Substitutions in a nanobody designed against the Lin1761 protein

Target sequence, from Lin1761: MKNNNLSDARKEKGLTQQELAEKLQVRKSTVSNWETGYSSPGISTAIQTAIILDKDVSFLFGNKVQETHTRVRD

Starting nanobody (VHH) sequence: QLQLVESGGGLVQAGGSLRLSCTASGSVLSMGWFRQGPGKEREFVAYIFKLTGATYYADSVKGRFTISRDNAKNTLYLQMNSLKSEDTAVYYCAAALDGDGDDVVWGKGTRVTVSS

Co-folded model of the target and the binder:
């Protein structure tokens, strides 16, 4: 699903996808993929994005950032 | 395997204070606190980056909670002041093993109950 909260917050700050990507030291395609819903940032990058955009991390990324990436042990 | 051990949860009256601790068994790049209230999804509370000491808080806890780290003890703290009933939750320590935060280890949680 598209992430309109992310794209709207970025535009409110007057940033292009390229400019946001530069601030985060990621590729523009990475920011584009977040905004189209193909991928989500890891928790550290999500929080840095929230700081840059002056928004709550949950507003930008919802519960996807809060989902575990913990290794499953058998 | 990295292990996280939380402590400090308990029952406290509204307006009270509590300090949570989380000790990591190994090296981490960043750590934080999440919580899950009754019937709710897990939500972000606070985060700290080890190298820079930079912190970030959820809007619902700003000004009331303080996250900190003791690097020598590899221990994360959450000082919770002015507690409200809505802060009742199981609090989980999380630690990121990579710079992006895709490789995260979770603690088992410590229960905080705030009575009215």
């Amino acid at each position: 699903m598209k992430n309109n909260n992310l794209s709207d917050a970025r535009k409110e700050k007057g940033l292009t996808q390229q400019e946001l990507a530069e601030k985060l030291q990621v590729r523009k395609s990475t920011v584009s993929n977040w905004e189209t819903g193909y991928s989500s940032p890891g928790i550290s990058t999500a929080i840095q994005t929230a700081i840059i955009l002056d928004k709550d991390v949950s507003f930008l990324f919802g519960n996807k950032v809060q989902e575990t990436h913990t290794r499953v042990r058998d | 395997q990295l292990q996280l051990v939380e402590s400090g949860g308990g029952l406290v009256q509204a307006g009270g204070s509590l300090r949570l601790s989380c000790t990591a068994s190994g090296s981490v790049l960043s750590m934080g606190w999440f919580r899950q209230g009754p019937g709710k999804e897990r939500e972000f509370v606070a985060y700290i980056f080890k190298l820079t000491g930079a912190t970030y808080y959820a809007d619902s806890v700003k000004g009331r909670f303080t996250i900190s780290r003791d690097n020598a003890k590899n221990t994360l703290y959450l000082q919770m002041n002015s507690l409200k009933s809505e802060d009742t939750a199981v609090y989980y320590c999380a630690a990121a093993l990579d710079g992006d935060g895709d490789d995260v280890v979770w603690g088992k949680g410590t229960r905080v109950t705030v009575s009215s």

The site on the target includes a helical stretch from Ile43 to Ile51, the nearby Val57, and loop residues such as Gln25, Gly42, Lys55, His69, Arg71 and Arg73. Residues are numbered sequentially along each chain, without an antibody numbering scheme. All structures and effects on binding described here are computed, and none is measured.

The first mutant, A96S, is predicted to be harmful relative to the starting design. It adds a hydroxyl to a small side chain at the base of the binder's CDR3 loop. Neither design can be placed reliably on the target, so contacts offer no explanation.

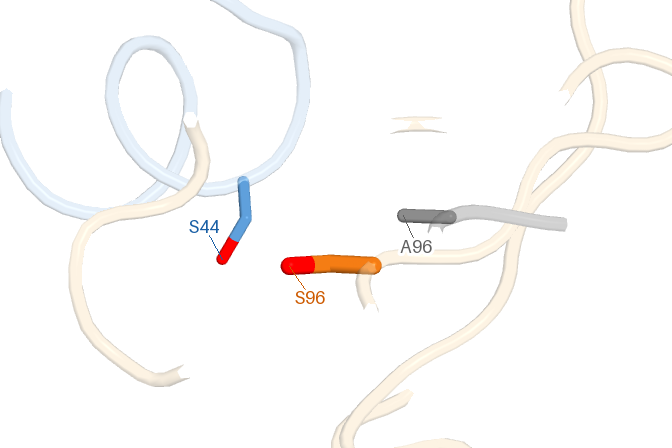
A96S near target Ser44, with the old side chain in gray, the new one in orange and the target in blue. Only one of the repeated predictions is pictured each time, with dashes for its possible hydrogen bonds; some don't hold up in repeat predictions, and the text doesn't count them.

A96N puts a larger amide at the same position and is also predicted to be harmful. The binding mode remains uncertain. Both results would fit a preference for a small nonpolar residue, and Ala96 stays.

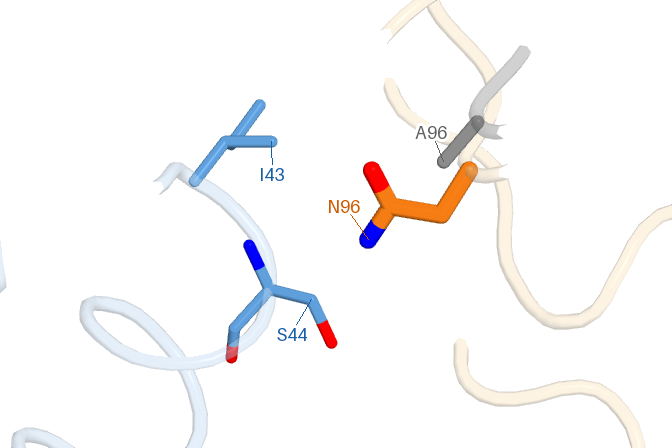
A96N with target Ile43 and Ser44.

Further along CDR3, G101S is computed to be harmful. Serine adds a side chain and restricts the backbone, but without a dependable model of the complex, neither effect can be tied to a contact.

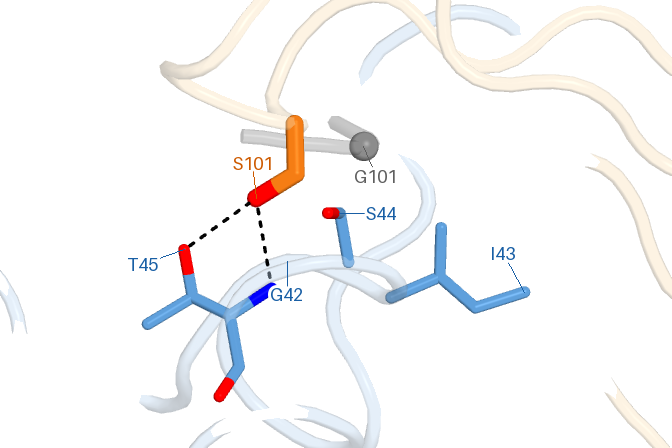
G101S with target Gly42, Ile43, Ser44 and Thr45.

D102N is predicted to be helpful. The nanobody now takes a well-defined position on the target, with its Asn102 hydrogen-bonded to target His69. Asparagine keeps the size of aspartate while removing the charge and adding a hydrogen-bond donor, either of which may suit this spot. This mutant becomes the best design so far.

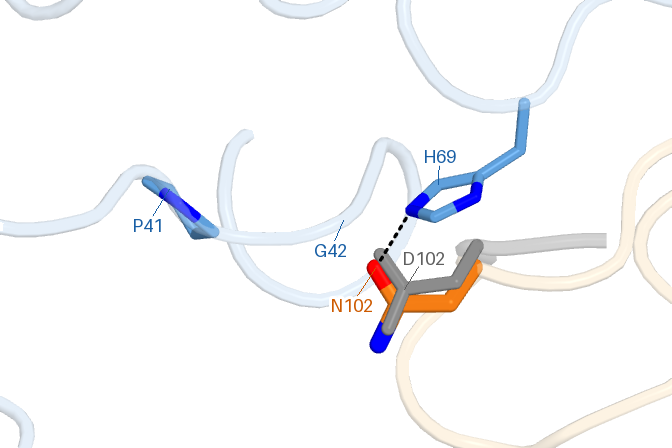
D102N with target Pro41, Gly42 and His69.

On that background, the framework substitution Y47T is predicted to be harmful. The binder's Tyr47 rests against target Ile43 and Ile47 and hydrogen-bonds to Ser44, whereas the mutant has no reliable placement. Threonine is probably too short to cover the two isoleucines.

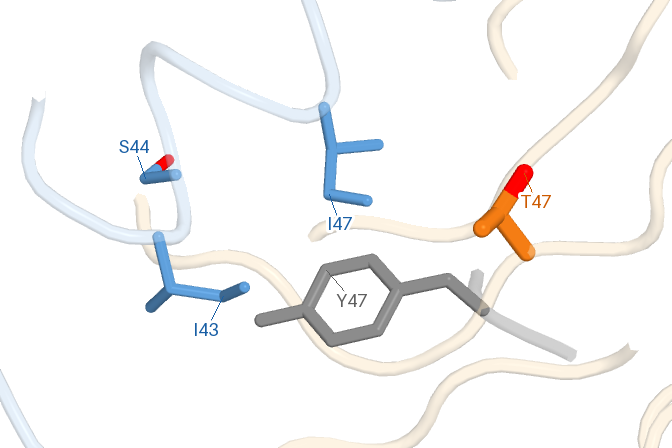
Y47T with target Ile43, Ser44 and Ile47.

The prediction for D100I is that it is very harmful. The binder's Asp100 makes backbone-to-backbone hydrogen bonds with target Ser44 and Thr45, near the start of the helix, and a further bond to Thr45. With isoleucine the complex is no longer well defined, perhaps because a branched, nonpolar side chain fits this polar spot poorly.

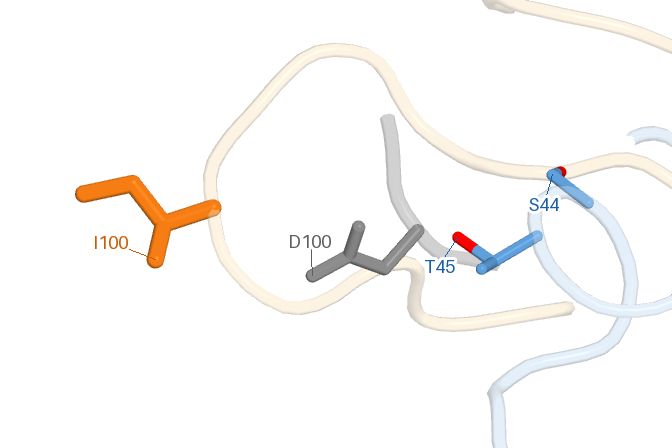
D100I laid onto the earlier design's pose, with target Ser44 and Thr45.

D100E is expected to be harmless, with little change either way. Glutamate keeps the backbone bonds to target Ser44 and Thr45 and gives up the additional bond to Thr45, which therefore seems dispensable as long as the residue is acidic. Asp100 is retained.

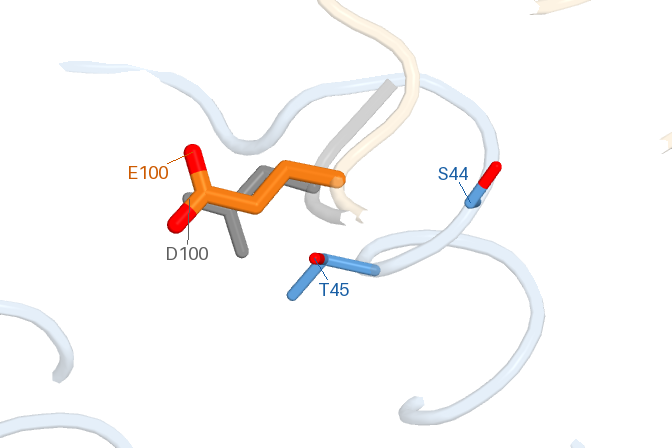
D100E with target Ser44 and Thr45.

D100Y is predicted to be severely harmful. The pairing with target Ser44 and Thr45 gives way to an uncertain binding mode. Taken together, the three substitutions suggest that position 100 suits a carboxylate, a group often favored at the start of a helix, and accommodates hydrophobic bulk badly.

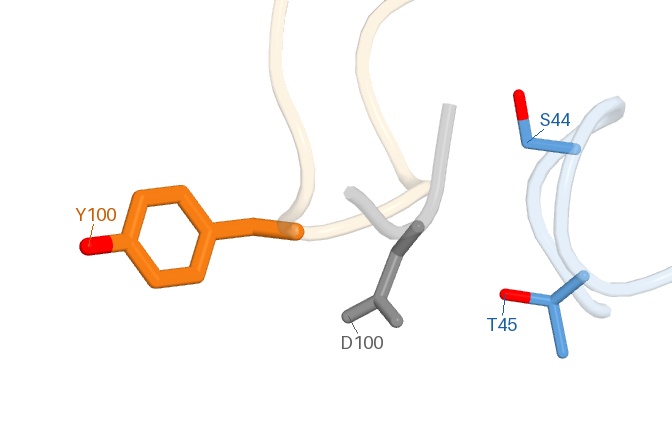
D100Y with target Ser44 and Thr45.

At the next residue, G101N is modelled as very harmful. The backbone of binder Gly101 hydrogen-bonds to that of target Ile43, while the asparagine mutant cannot be positioned with confidence. Since serine also fares poorly here, the loop may need glycine's small size or backbone freedom to approach the helix.

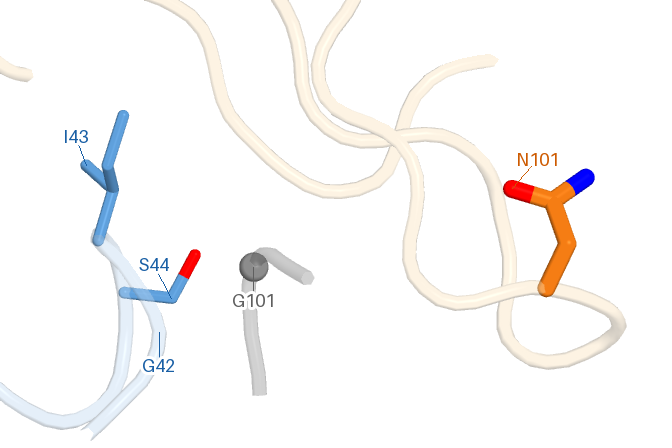
G101N laid onto the earlier design's pose, with target Gly42, Ile43 and Ser44.

G99R is predicted to be helpful. The binder's Gly99 only grazes target Ser44 and Thr45, whereas arginine reaches the backbone of target Leu24 and Gln25 and hydrogen-bonds to both. Its length and several donor groups plausibly give the loop an extra anchor. The best design so far now carries D102N and G99R.

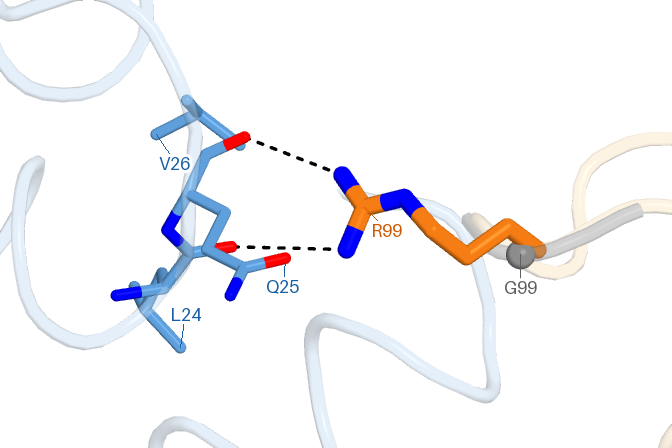
G99R with target Leu24, Gln25 and Val26.

A strongly harmful effect is predicted for Y56I. The binder's Tyr56 lies against target Ile47, Ala50, Ile51 and Val57 and hydrogen-bonds to the backbone of Lys55 and Val57. Isoleucine retains only the packing with Ile47 and Ile51, so hydrophobic character alone appears insufficient.

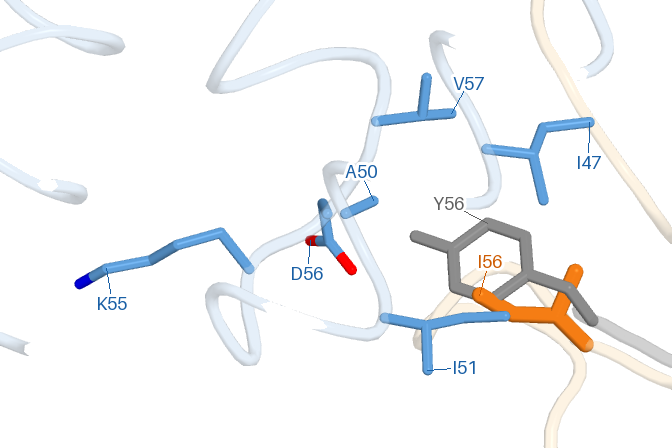
Y56I with target Ile47, Ala50, Ile51, Lys55, Asp56 and Val57.

Y56F, which removes only the hydroxyl, is likewise predicted to be very harmful. The ring still meets the same hydrophobic target residues, but the bonds to the Lys55 and Val57 backbone are gone. This points to the hydroxyl as an important part of Tyr56, although binder Arg99 also loses its bond to target Gln25.

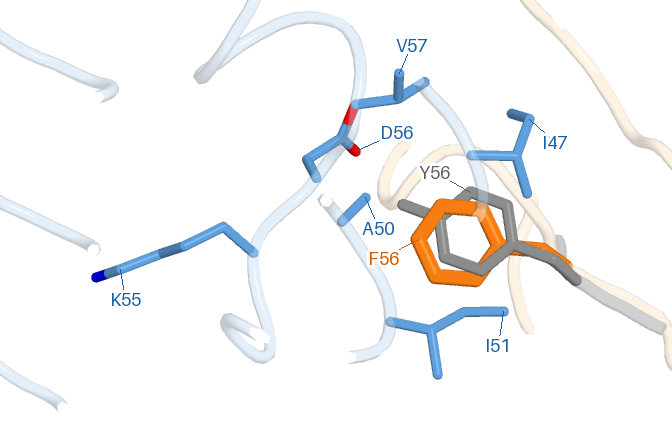
Y56F with target Ile47, Ala50, Ile51, Lys55, Asp56 and Val57.

The same exchange at position 47, Y47F, is computed to be harmless. Phenylalanine packs against target Ser44 and Ile47, giving up tyrosine's contact with Ile43 and its hydrogen bond to Ser44. Elsewhere, binder Asp103 gains a salt bridge to target Arg73. The ring seems to matter more than the hydroxyl here, though the new bridge may offset a loss. With no clear gain, Tyr47 stays.

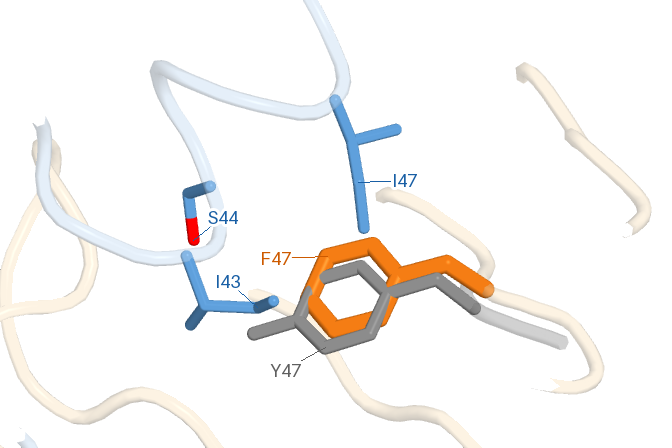
Y47F with target Ile43, Ser44 and Ile47.

S30D is predicted to be helpful. Both serine and aspartate hydrogen-bond to target Ser44, but the carboxylate may be the better acceptor. The benefit could also be indirect: binder Tyr47 now packs against Ser44 too, and binder Asn102 gains a bond to the backbone of target Gly42, while Arg99 loses its bond to target Gln25. S30D joins D102N and G99R in the best design so far.

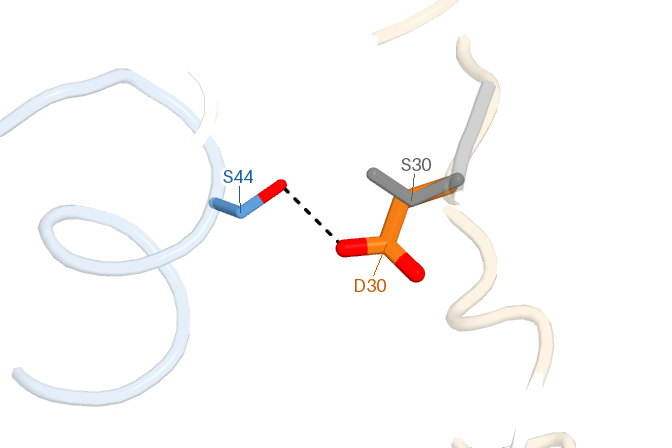
S30D with target Ser44.

D103N is harmless in the prediction and brings no clear gain. The binder's Asp103 forms salt bridges with target Arg71 and Arg73, whereas asparagine merely brushes His69. The contacts do not explain why this costs so little, although salt bridges exposed to water often contribute weakly. Asp103 is kept.

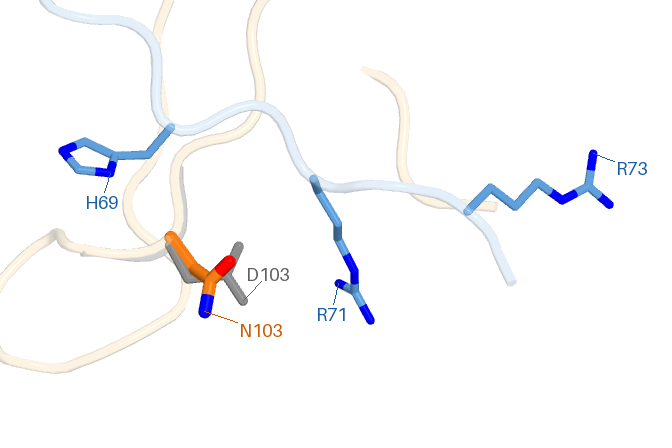
D103N with target His69, Arg71 and Arg73.

Y47D is predicted to be highly harmful. The binder's Tyr47 covers target Ile43, Ser44 and Ile47 and hydrogen-bonds to Ser44, and with aspartate no trustworthy arrangement emerges. Removing the ring and placing a charge beside two isoleucines is a likely cause, consistent with phenylalanine being tolerated and threonine being unfavorable.

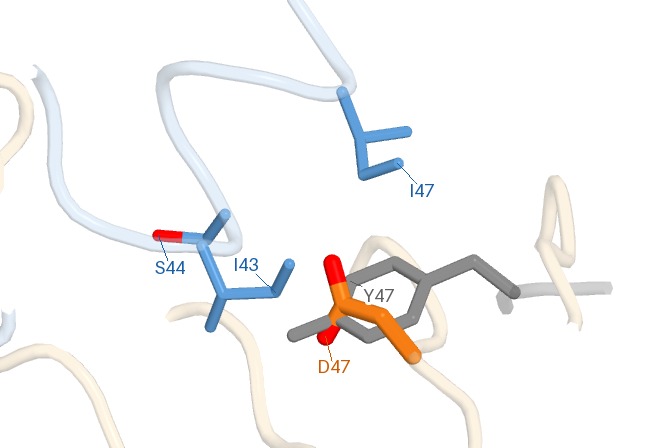
Y47D with target Ile43, Ser44 and Ile47.

The best design overall combines S30D, G99R and D102N. It is predicted to be far better than the starting design, and its interface is modelled with confidence.

Final sequence: QLQLVESGGGLVQAGGSLRLSCTASGSVLDMGWFRQGPGKEREFVAYIFKLTGATYYADSVKGRFTISRDNAKNTLYLQMNSLKSEDTAVYYCAAALDRDGNDVVWGKGTRVTVSS

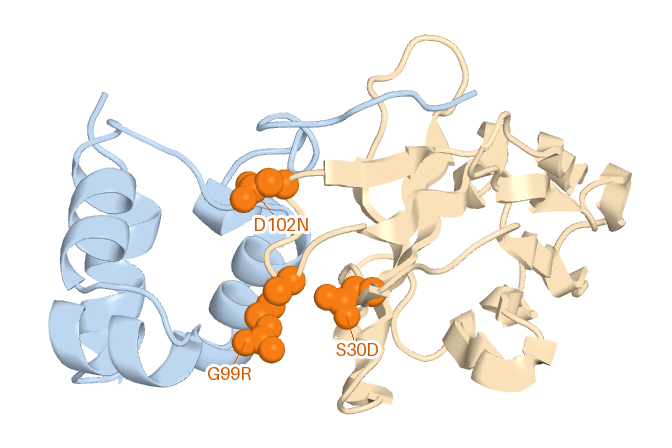
The whole final complex, with the target in pale blue, the binder in pale orange and the side chains introduced by S30D, G99R and D102N as orange spheres.

Against this target, the predictions favor a binder that covers the hydrophobic face of the helix with aromatic rings. Binder position 56 calls for tyrosine, whose hydroxyl can reach the target backbone, while position 47 accepts tyrosine or phenylalanine. The binder's Phe34, Phe44 and Phe49 extend this cover, and its Val104 and Trp106 meet the target's C-terminal loop, though none of these is tested by substitution.

Around the start of the helix, the predictions favor close backbone pairing and polar side chains: an acidic residue at binder position 100, glycine at 101, asparagine at 102 and aspartate at 30. Arginine is preferred to glycine at 99, although it is not among the main contacts of the final model, and 103 takes aspartate or asparagine. They argue against threonine or aspartate at 47, losing the hydroxyl at 56, serine or asparagine at 96 or 101, and hydrophobic bulk at 100.